Designing a minibinder against a bacterial DUF4254 protein

The target was a bacterial protein containing DUF4254, a domain of unknown function.

Target sequence: MPEGRREQRPDLYSGHDPATRQGMAFQRPFNVRQIAALQAELTVRWHGACPPAVEAAGDEFDGLVVQNHLYNFQLWHEEDVARRDDLGFERVYQAKRSIDRYNQRRNDMIEEMDKALVIALEPPESGCPRNSETPGMIIDRLSILALKEYHMAEETRRADVEAAHRESCAAKLERIVRQRDDLTESLATLLEDVIAGRRTFAVYYQFKMYNDPALNPQLYRRSKMARRSSRRKAARNG

Starting binder, 79 residues: MDVDEKYYSDKFSKFISKENFKKVVKLLKEKGIKFKMINFLVKINDVYLFFLELESGKYKVVSIRFDEDGNAIMDKINQ

The predicted pose of the binder on its target:
């Protein structure tokens, strides 16, 4: 149950029940369901009369989710422009440049989400299986599925196509909804397992020595910023 | 215990005052929306998005604006 300052609650993270409290830390099933719901609501909003908002204010992690979804939204619609051969060279070129820029920013947001989760959850470095996808990658896939769901739902309502097309789209929509639900649950289970030490995930970090003059050059060489000791925090003794 | 006391935290005070959060909760009750959990998600421009777990067990996002008189109003399209 959500706690008030006066309620007593077991501090159990094996929660599966959104009745857990909220705050700076992620509530395991509640935060995951919040992510999927936020992505779906933004998709609807940004297709409305208002263009996507460039400013968002809220919890730091939810802000990253918004930014990741924004770039996926922009990519979704810019890909259509890049395929048009009736818009002229300049507009198509601009679309392709935008796609490159949006993909870079999208990937940056995946990394930032994973960095935030490393700080919050302190995943084990070893001693348990590593998940093939990181939570940030899964959130990115949820973002794309939210877009797919929205646009497939539009196809089921088109009056200018045959009924057979609408029926086919309805079947595809049901599959997309199931995929998004399944992936949401998979993310919740992954985060629970990470918290419990039963699974981990790897995040690639890059450091710039010249941006932190307090860094020991010997630590930098030994850290191999690459894969295994990627975190500044000595990869967590954890 | 009031729902707003239960769910309002210092984290939210950067984005919504306790007084305005109470108006949101009051509006939801007046609309007959029965929930057991409310969480602030984000503010986008002048719109506040809240995540609800309904007493039915389903989830809902509500969008709230405040008019010129400071009253909370639903900004959701469908209703």
């Amino acid at each position: 149950m959500p706690e008030g300052r006066r309620e007593q609650r077991p501090d159990l993270y094996s929660g599966h029940d959104p009745a857990t409290r909220q705050g700076m830390a992620f509530q395991r099933p509640f935060n995951v369901r919040q992510i999927a719901a936020l992505q779906a609501e933004l998709t609807v909003r940004w297709h409305g009369a208002c263009p996507p908002a460039v400013e968002a204010a809220g919890d730091e992690f939810d802000g990253l989710v918004v930014q990741n979804h924004l770039y996926n939204f922009q990519l979704w619609h810019e890909e259509d422009v890049a395929r048009r051969d009736d818009l002229g060279f300049e507009r198509v070129y601009q679309a392709k440049r935008s796609i490159d820029r949006y993909n870079q920013r999208r990937n940056d947001m995946i990394e930032e989400m994973d960095k935030a989760l490393v700080i919050a959850l302190e995943p084990p470095e070893s001693g348990c299986p590593r998940n093939s996808e990181t939570p940030g990658m899964i959130i990115d896939r949820l973002s794309i599925l939210a877009l797919k769901e929205y646009h497939m739902a539009e196809e089921t309502r088109r009056a200018d196509v045959e009924a057979a097309h609408r029926e086919s789209c309805a079947a595809k929509l049901e599959r997309i909804v199931r995929q998004r639900d399944d992936l949401t649950e998979s993310l919740a289970t992954l985060l629970e397992d990470v918290i419990a030490g039963r699974r981990t995930f790897a995040v690639y970090y890059q450091f710039k020595m010249y941006n932190d003059p307090a860094l020991n050059p010997q630590l930098y060489r030994r850290s191999k910023m690459a894969r295994r000791s990627s975190r500044r925090k000595a990869a967590r003794n954890g | 215990m009031d729902v707003d006391e239960k769910y309002y935290s210092d984290k939210f005070s950067k984005f919504i005052s306790k007084e305005n959060f109470k108006k949101v909760v009051k509006l939801l009750k007046e609309k007959g929306i029965k929930f057991k959990m409310i969480n602030f998600l984000v503010k986008i421009n002048d719109v506040y998005l809240f995540f609800l777990e309904l007493e039915s067990g389903k989830y809902k996002v509500v969008s709230i604006r405040f008019d010129e008189d400071g009253n909370a109003i639903m900004d959701k399209i469908n209703q």

The site comprised a target helix bearing R33, Q34, A37, L38, E41 and R45, and a stretch of loop and strand around A57. The binder faced it with three strands. All structures and binding effects here were computed, not measured, and may be mistaken.

1. The first variant carried N39→H in binder strand 1, where asparagine had hydrogen-bonded to and rested against target Q34. The predicted verdict was strongly destabilizing for binding. No reliable pose emerged, perhaps because the bulkier ring could not reproduce the amide's bonding geometry.

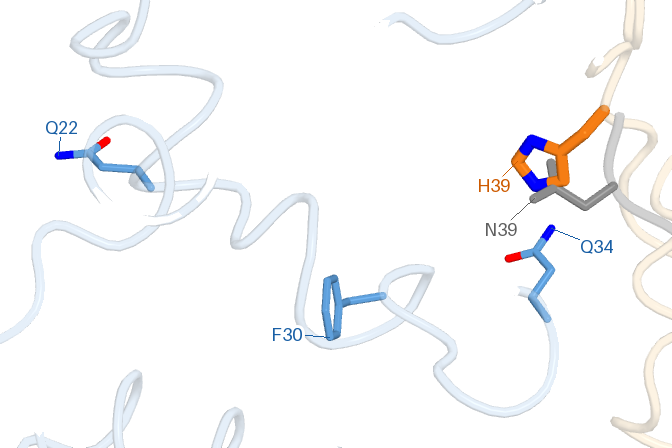
N39→H with target Q22, F30 and Q34, showing the old side chain in gray, the new in orange and target residues in blue. These views use one predicted model apiece and draw its polar contacts as dashes; the text follows the consensus of the predictions, so the two can differ.

2. Next came K11→Q + N39→F + F51→L. Binder K11, in helix 1, had grazed target M24 and D59, N39 had bonded to Q34, and F51, in strand 2, had covered F30, R33, Q34 and A37. Checked in silico, this looked like a major downgrade. The binder could not be placed with confidence. Losing the amide or the aromatic cover could have been responsible, but neither was isolated.

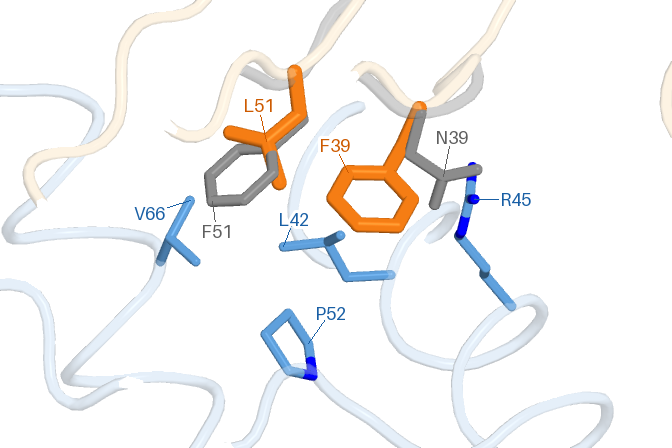
F51→L + N39→F, binders superposed, with target L42, R45, P52 and V66.

3. E53→V replaced a strand 2 glutamate that had no lasting target contact. The mutation was predicted to be sharply affinity-reducing. It gave no dependable pose, a result the contacts did not explain.

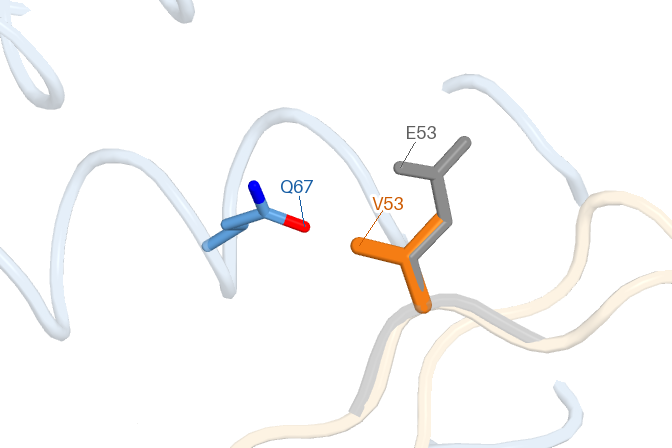
E53→V, binders superposed, with target Q67.

4. V61→R altered a strand 3 valine that lay against target A37 and E41. With it, modelled binding weakened greatly. The placement became uncertain. Although arginine could in principle pair with E41, it was probably too long for this spot.

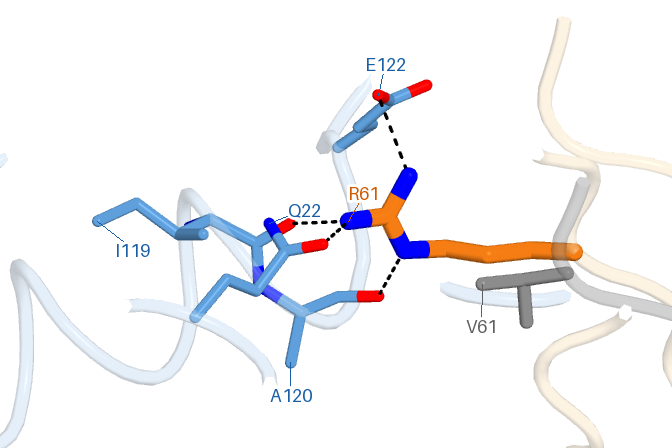
V61→R, binders superposed, with target Q22, I119, A120 and E122.

5. K18→W changed a helix 2 lysine with no persistent target contact. The computed verdict was strongly stabilizing for binding, and this variant became the current lead. Tryptophan made no persistent contact either, but the pose shifted. Binder F40 met target A56 and A57, and D46 gained a backbone hydrogen bond to E55, while binder V47 left R45 and V61 left A37. The effect was presumably indirect, perhaps through the binder's own packing.

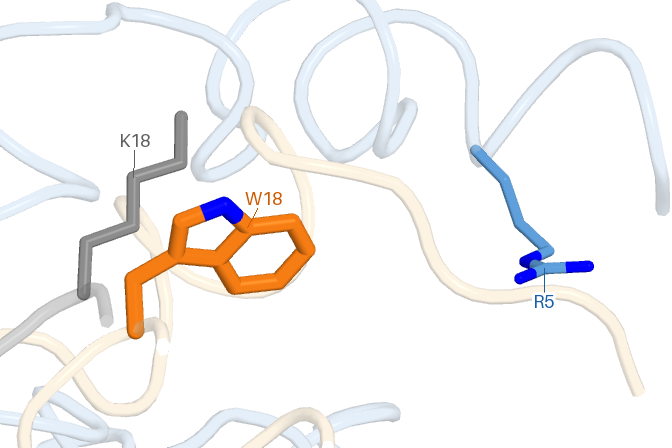
K18→W with target R5.

6. D75→N, made with W18 now retained, neutralized a binder loop residue that had formed a salt bridge with target R45. In silico, it looked like a severe downgrade. No trustworthy pose remained, suggesting that the charge mattered in this lead, since asparagine is nearly the same size.

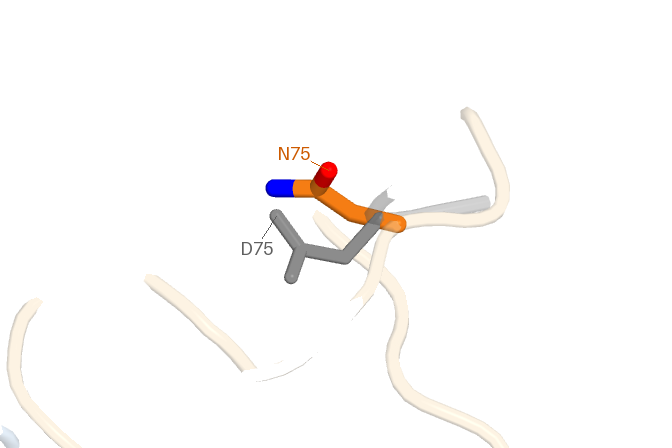
D75→N, binders superposed, with no target residue near enough to draw.

7. I44→L + S63→G + D75→E changed three binder residues around target R45. I44, in strand 1, had touched R45, P52 and V54; S63, in strand 3, had hydrogen-bonded to R45; and D75 had supplied the salt bridge. The set was predicted to be heavily affinity-reducing. No clear pose was found. Removing the hydroxyl or lengthening the acid might have disturbed the arrangement around the arginine, though the effects could not be separated.

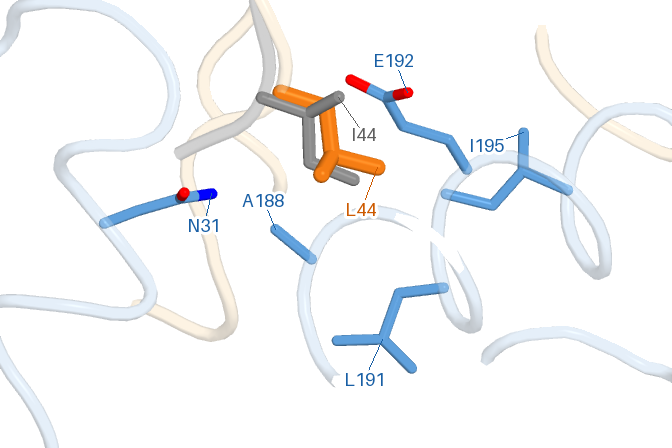
I44→L, binders superposed, with target N31, A188, L191, E192 and I195.

8. D10→E + I44→E + S63→G combined a helix 1 position lacking steady contacts with two of those R45 partners. With these mutations, predicted binding fell steeply. The pose was unresolved. Possible causes were a charge beside the target's nonpolar P52 and V54, and a glycine that removed a hydrogen bond and may have loosened the strand.

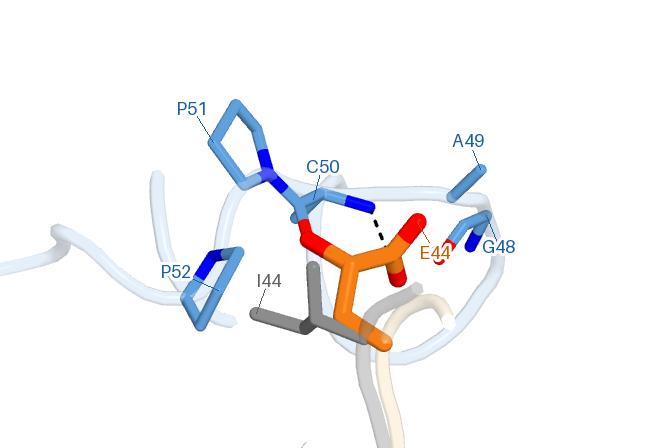
I44→E, binders superposed, with target G48, A49, C50, P51 and P52.

9. L49→N replaced a strand 2 leucine that leaned on target E41 and R45. The modelled verdict was strongly destabilizing for binding. The binder adopted a different pose, with N49 against target L70. Charged side chains have hydrocarbon stems, and leucine probably suited those of E41 and R45 better than a polar amide did.

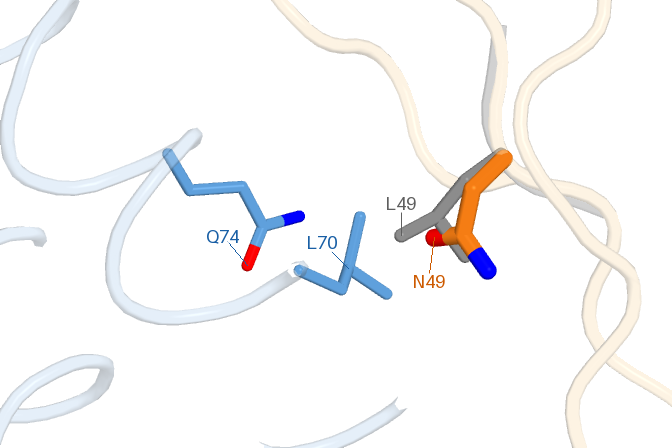
L49→N, binders superposed, with target L70 and Q74.

10. S9→V changed a helix 1 serine without regular target contact. Checked computationally, it looked like a wash and was not kept. Valine also stayed off the target, which likely explained the tolerance, although binder F40 lost touch with target A56.

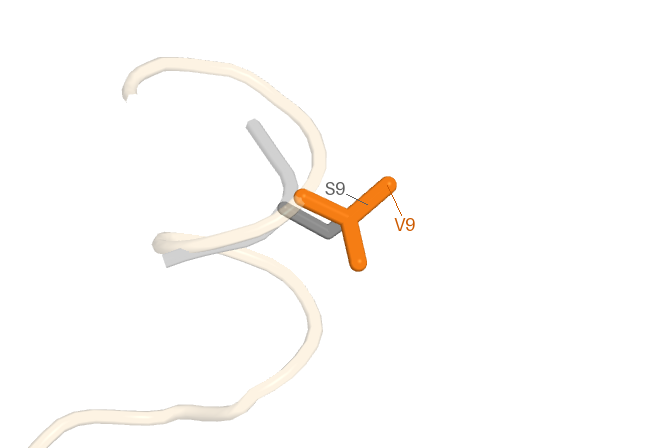
S9→V, binders superposed, with no target residue near enough to draw.

11. L49→Y returned to the leucine lying on target E41 and R45. The prediction marked it as strongly affinity-reducing. There was no convincing pose. Together with the asparagine result, this suggested a need for a nonpolar side chain of moderate size.

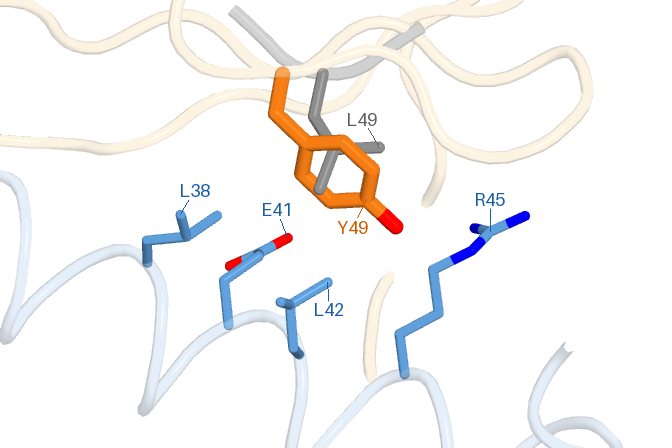
L49→Y with target L38, E41, L42 and R45.

12. I44→L + D46→G + K58→S followed. Binder I44 had contacted target R45, P52 and V54, loop residue D46 had made a backbone hydrogen bond to E55 despite their like charges, and K58, in strand 3, had no stable partner. With these, computed binding weakened greatly. In a shifted pose, L44 met target Q67, S58 hydrogen-bonded to target R91, and G46 held no contact. A more flexible loop was one possible cause.

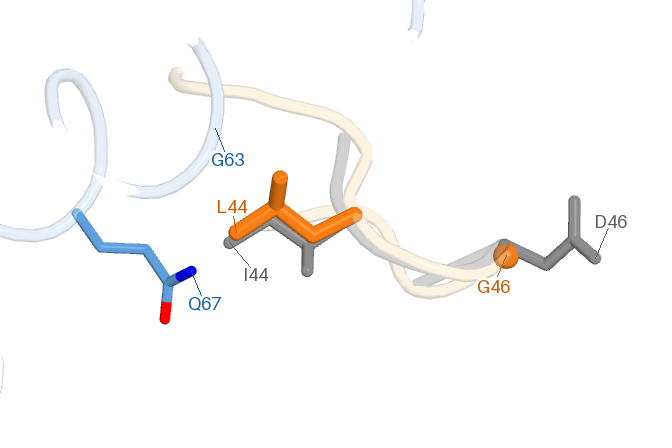
I44→L + D46→G, binders superposed, with target G63 and Q67.

13. K6→R + I44→L + N45→E again replaced the isoleucine on target R45, P52 and V54. Binder K6, in helix 1, had no lasting contact, while loop residue N45 had touched target P52 and made a backbone hydrogen bond to E55. The predicted verdict was stabilizing for binding, and all three passed into the current lead. L44 kept the isoleucine's partners and added target L42. E45 stayed on P52 and hydrogen-bonded to the backbone of target A53, including through its own backbone. R6 remained uninvolved, and binder F40 lost packing with A56, K43 packing with E55, and D46 its bond to E55. The gains at 44 and 45 plausibly outweighed these losses, but no single mutation could be credited.

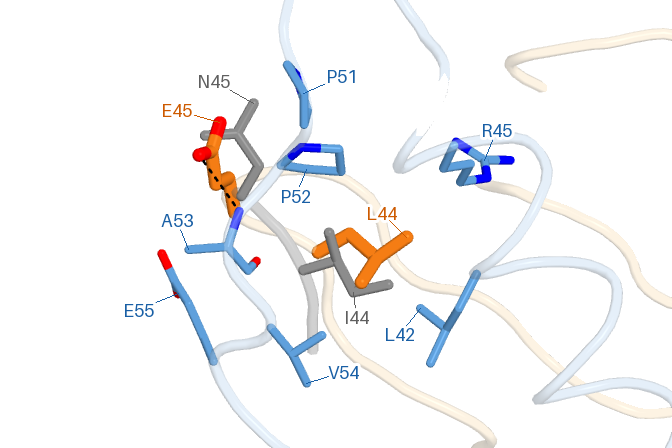
I44→L + N45→E with target L42, R45, P52, A53, V54 and E55.

14. V42→F + E45→F + F51→N spanned the interface. Binder V42, in strand 1, had nestled among target L38, V54 and A57, E45 had engaged P52 and A53, and F51 had covered R33, Q34 and A37. In silico, this looked like a large downgrade. No credible pose resulted. Crowding at 42, lost hydrogen bonding at 45 or lost aromatic packing at 51 could each have contributed.

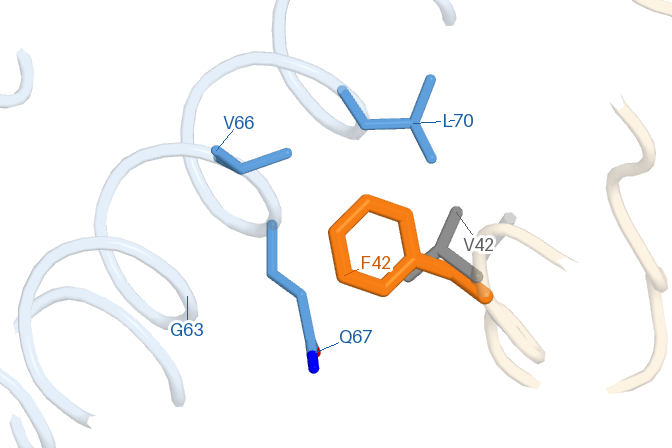
V42→F, binders superposed, with target G63, V66, Q67 and L70.

15. F15→I + L41→I + L44→F exchanged nonpolar shapes. Binder loop residue F15 had lain over target A56, A57 and G58; L41, in strand 1, had touched Q34 and L38 and paired backbones with G58; and L44 had contacted L42, R45, P52 and V54. The combination was predicted to be sharply affinity-reducing. The pose moved: I15 lay on target E55 through A57, I41 paired backbones with A57, and F44 met R45, W46, P51 and V54. Binder F12, K14 and F40 gained contacts, but V42 left target L38 and V54, and K43 lost its salt bridge to E55. Shape apparently mattered as well as hydrophobicity.

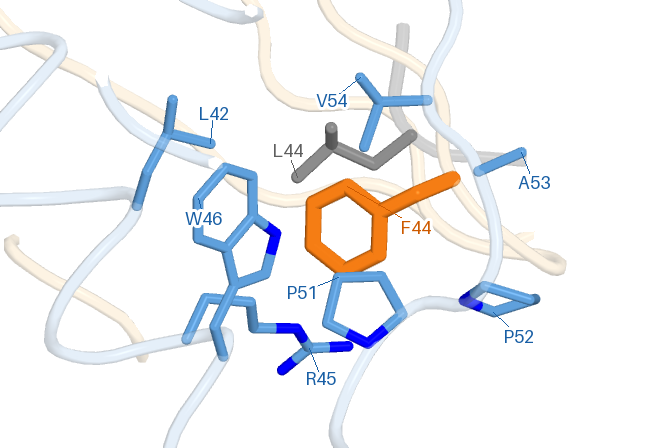
L44→F with target L42, R45, W46, P51, P52 and V54.

16. L44→D + E45→N + R65→Y replaced the leucine on target L42, R45, P52 and V54, the glutamate on P52 and A53, and a strand 3 arginine without steady contacts. With these, predicted binding weakened. D44 formed a salt bridge with target R45 and hydrogen bonds to the A53 and V54 backbones, N45 bonded to the P51 and A53 backbones, and Y65 found no partner. Binder S63 lost its bond to R45. The new polar contacts may not have repaid the lost packing and the cost of stripping water from aspartate.

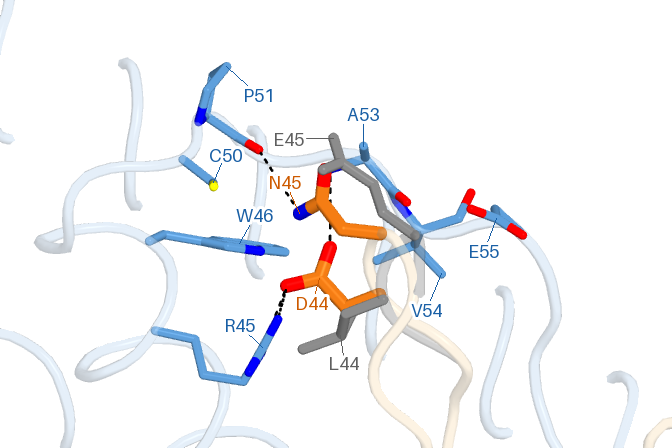
L44→D + E45→N, binders superposed, with target R45, P51, A53 and V54.

The best design was variant 13, carrying K6→R + K18→W + I44→L + N45→E. It was predicted to bind far better than the start, with a confidently modelled interface.

Final sequence: MDVDERYYSDKFSKFISWENFKKVVKLLKEKGIKFKMINFLVKLEDVYLFFLELESGKYKVVSIRFDEDGNAIMDKINQ

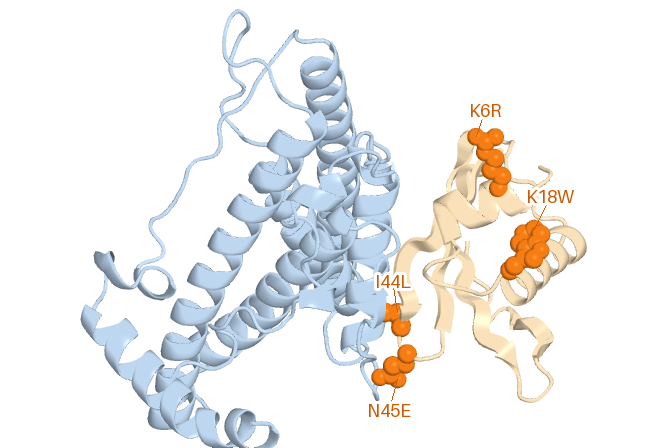
The whole final complex, with the target pale blue, the binder pale orange and side chains that differ from the start as orange spheres.

The predictions favored a binder whose first strand and following loop paired backbones with the target between A53 and G58, through L41, K43 and E45, with K43 also salt-bridging target E55. Aliphatic L41, V42 and L44 covered target L38, L42, P52 and V54, while aromatic F15 and F40 lay over A57 and G58. Against the target helix, the favored design had an amide at 39 for Q34, aromatics at 51 and 59 near R33, modest nonpolar residues at 49 and 61 beside E41, and a hydroxyl at 63 for R45. Binder W18 appeared to help indirectly. D75 seemed important in an earlier lead, although the final interface lacked its salt bridge and placed binder K76 near the like-charged R45.

The predictions disfavored histidine at 39, asparagine or tyrosine at 49, arginine at 61 and, for unclear reasons, valine at 53. Acids or phenylalanine at 44, glycine at 46 or 63, and loss of the ring at 51 also fared poorly, but were seen only alongside other mutations.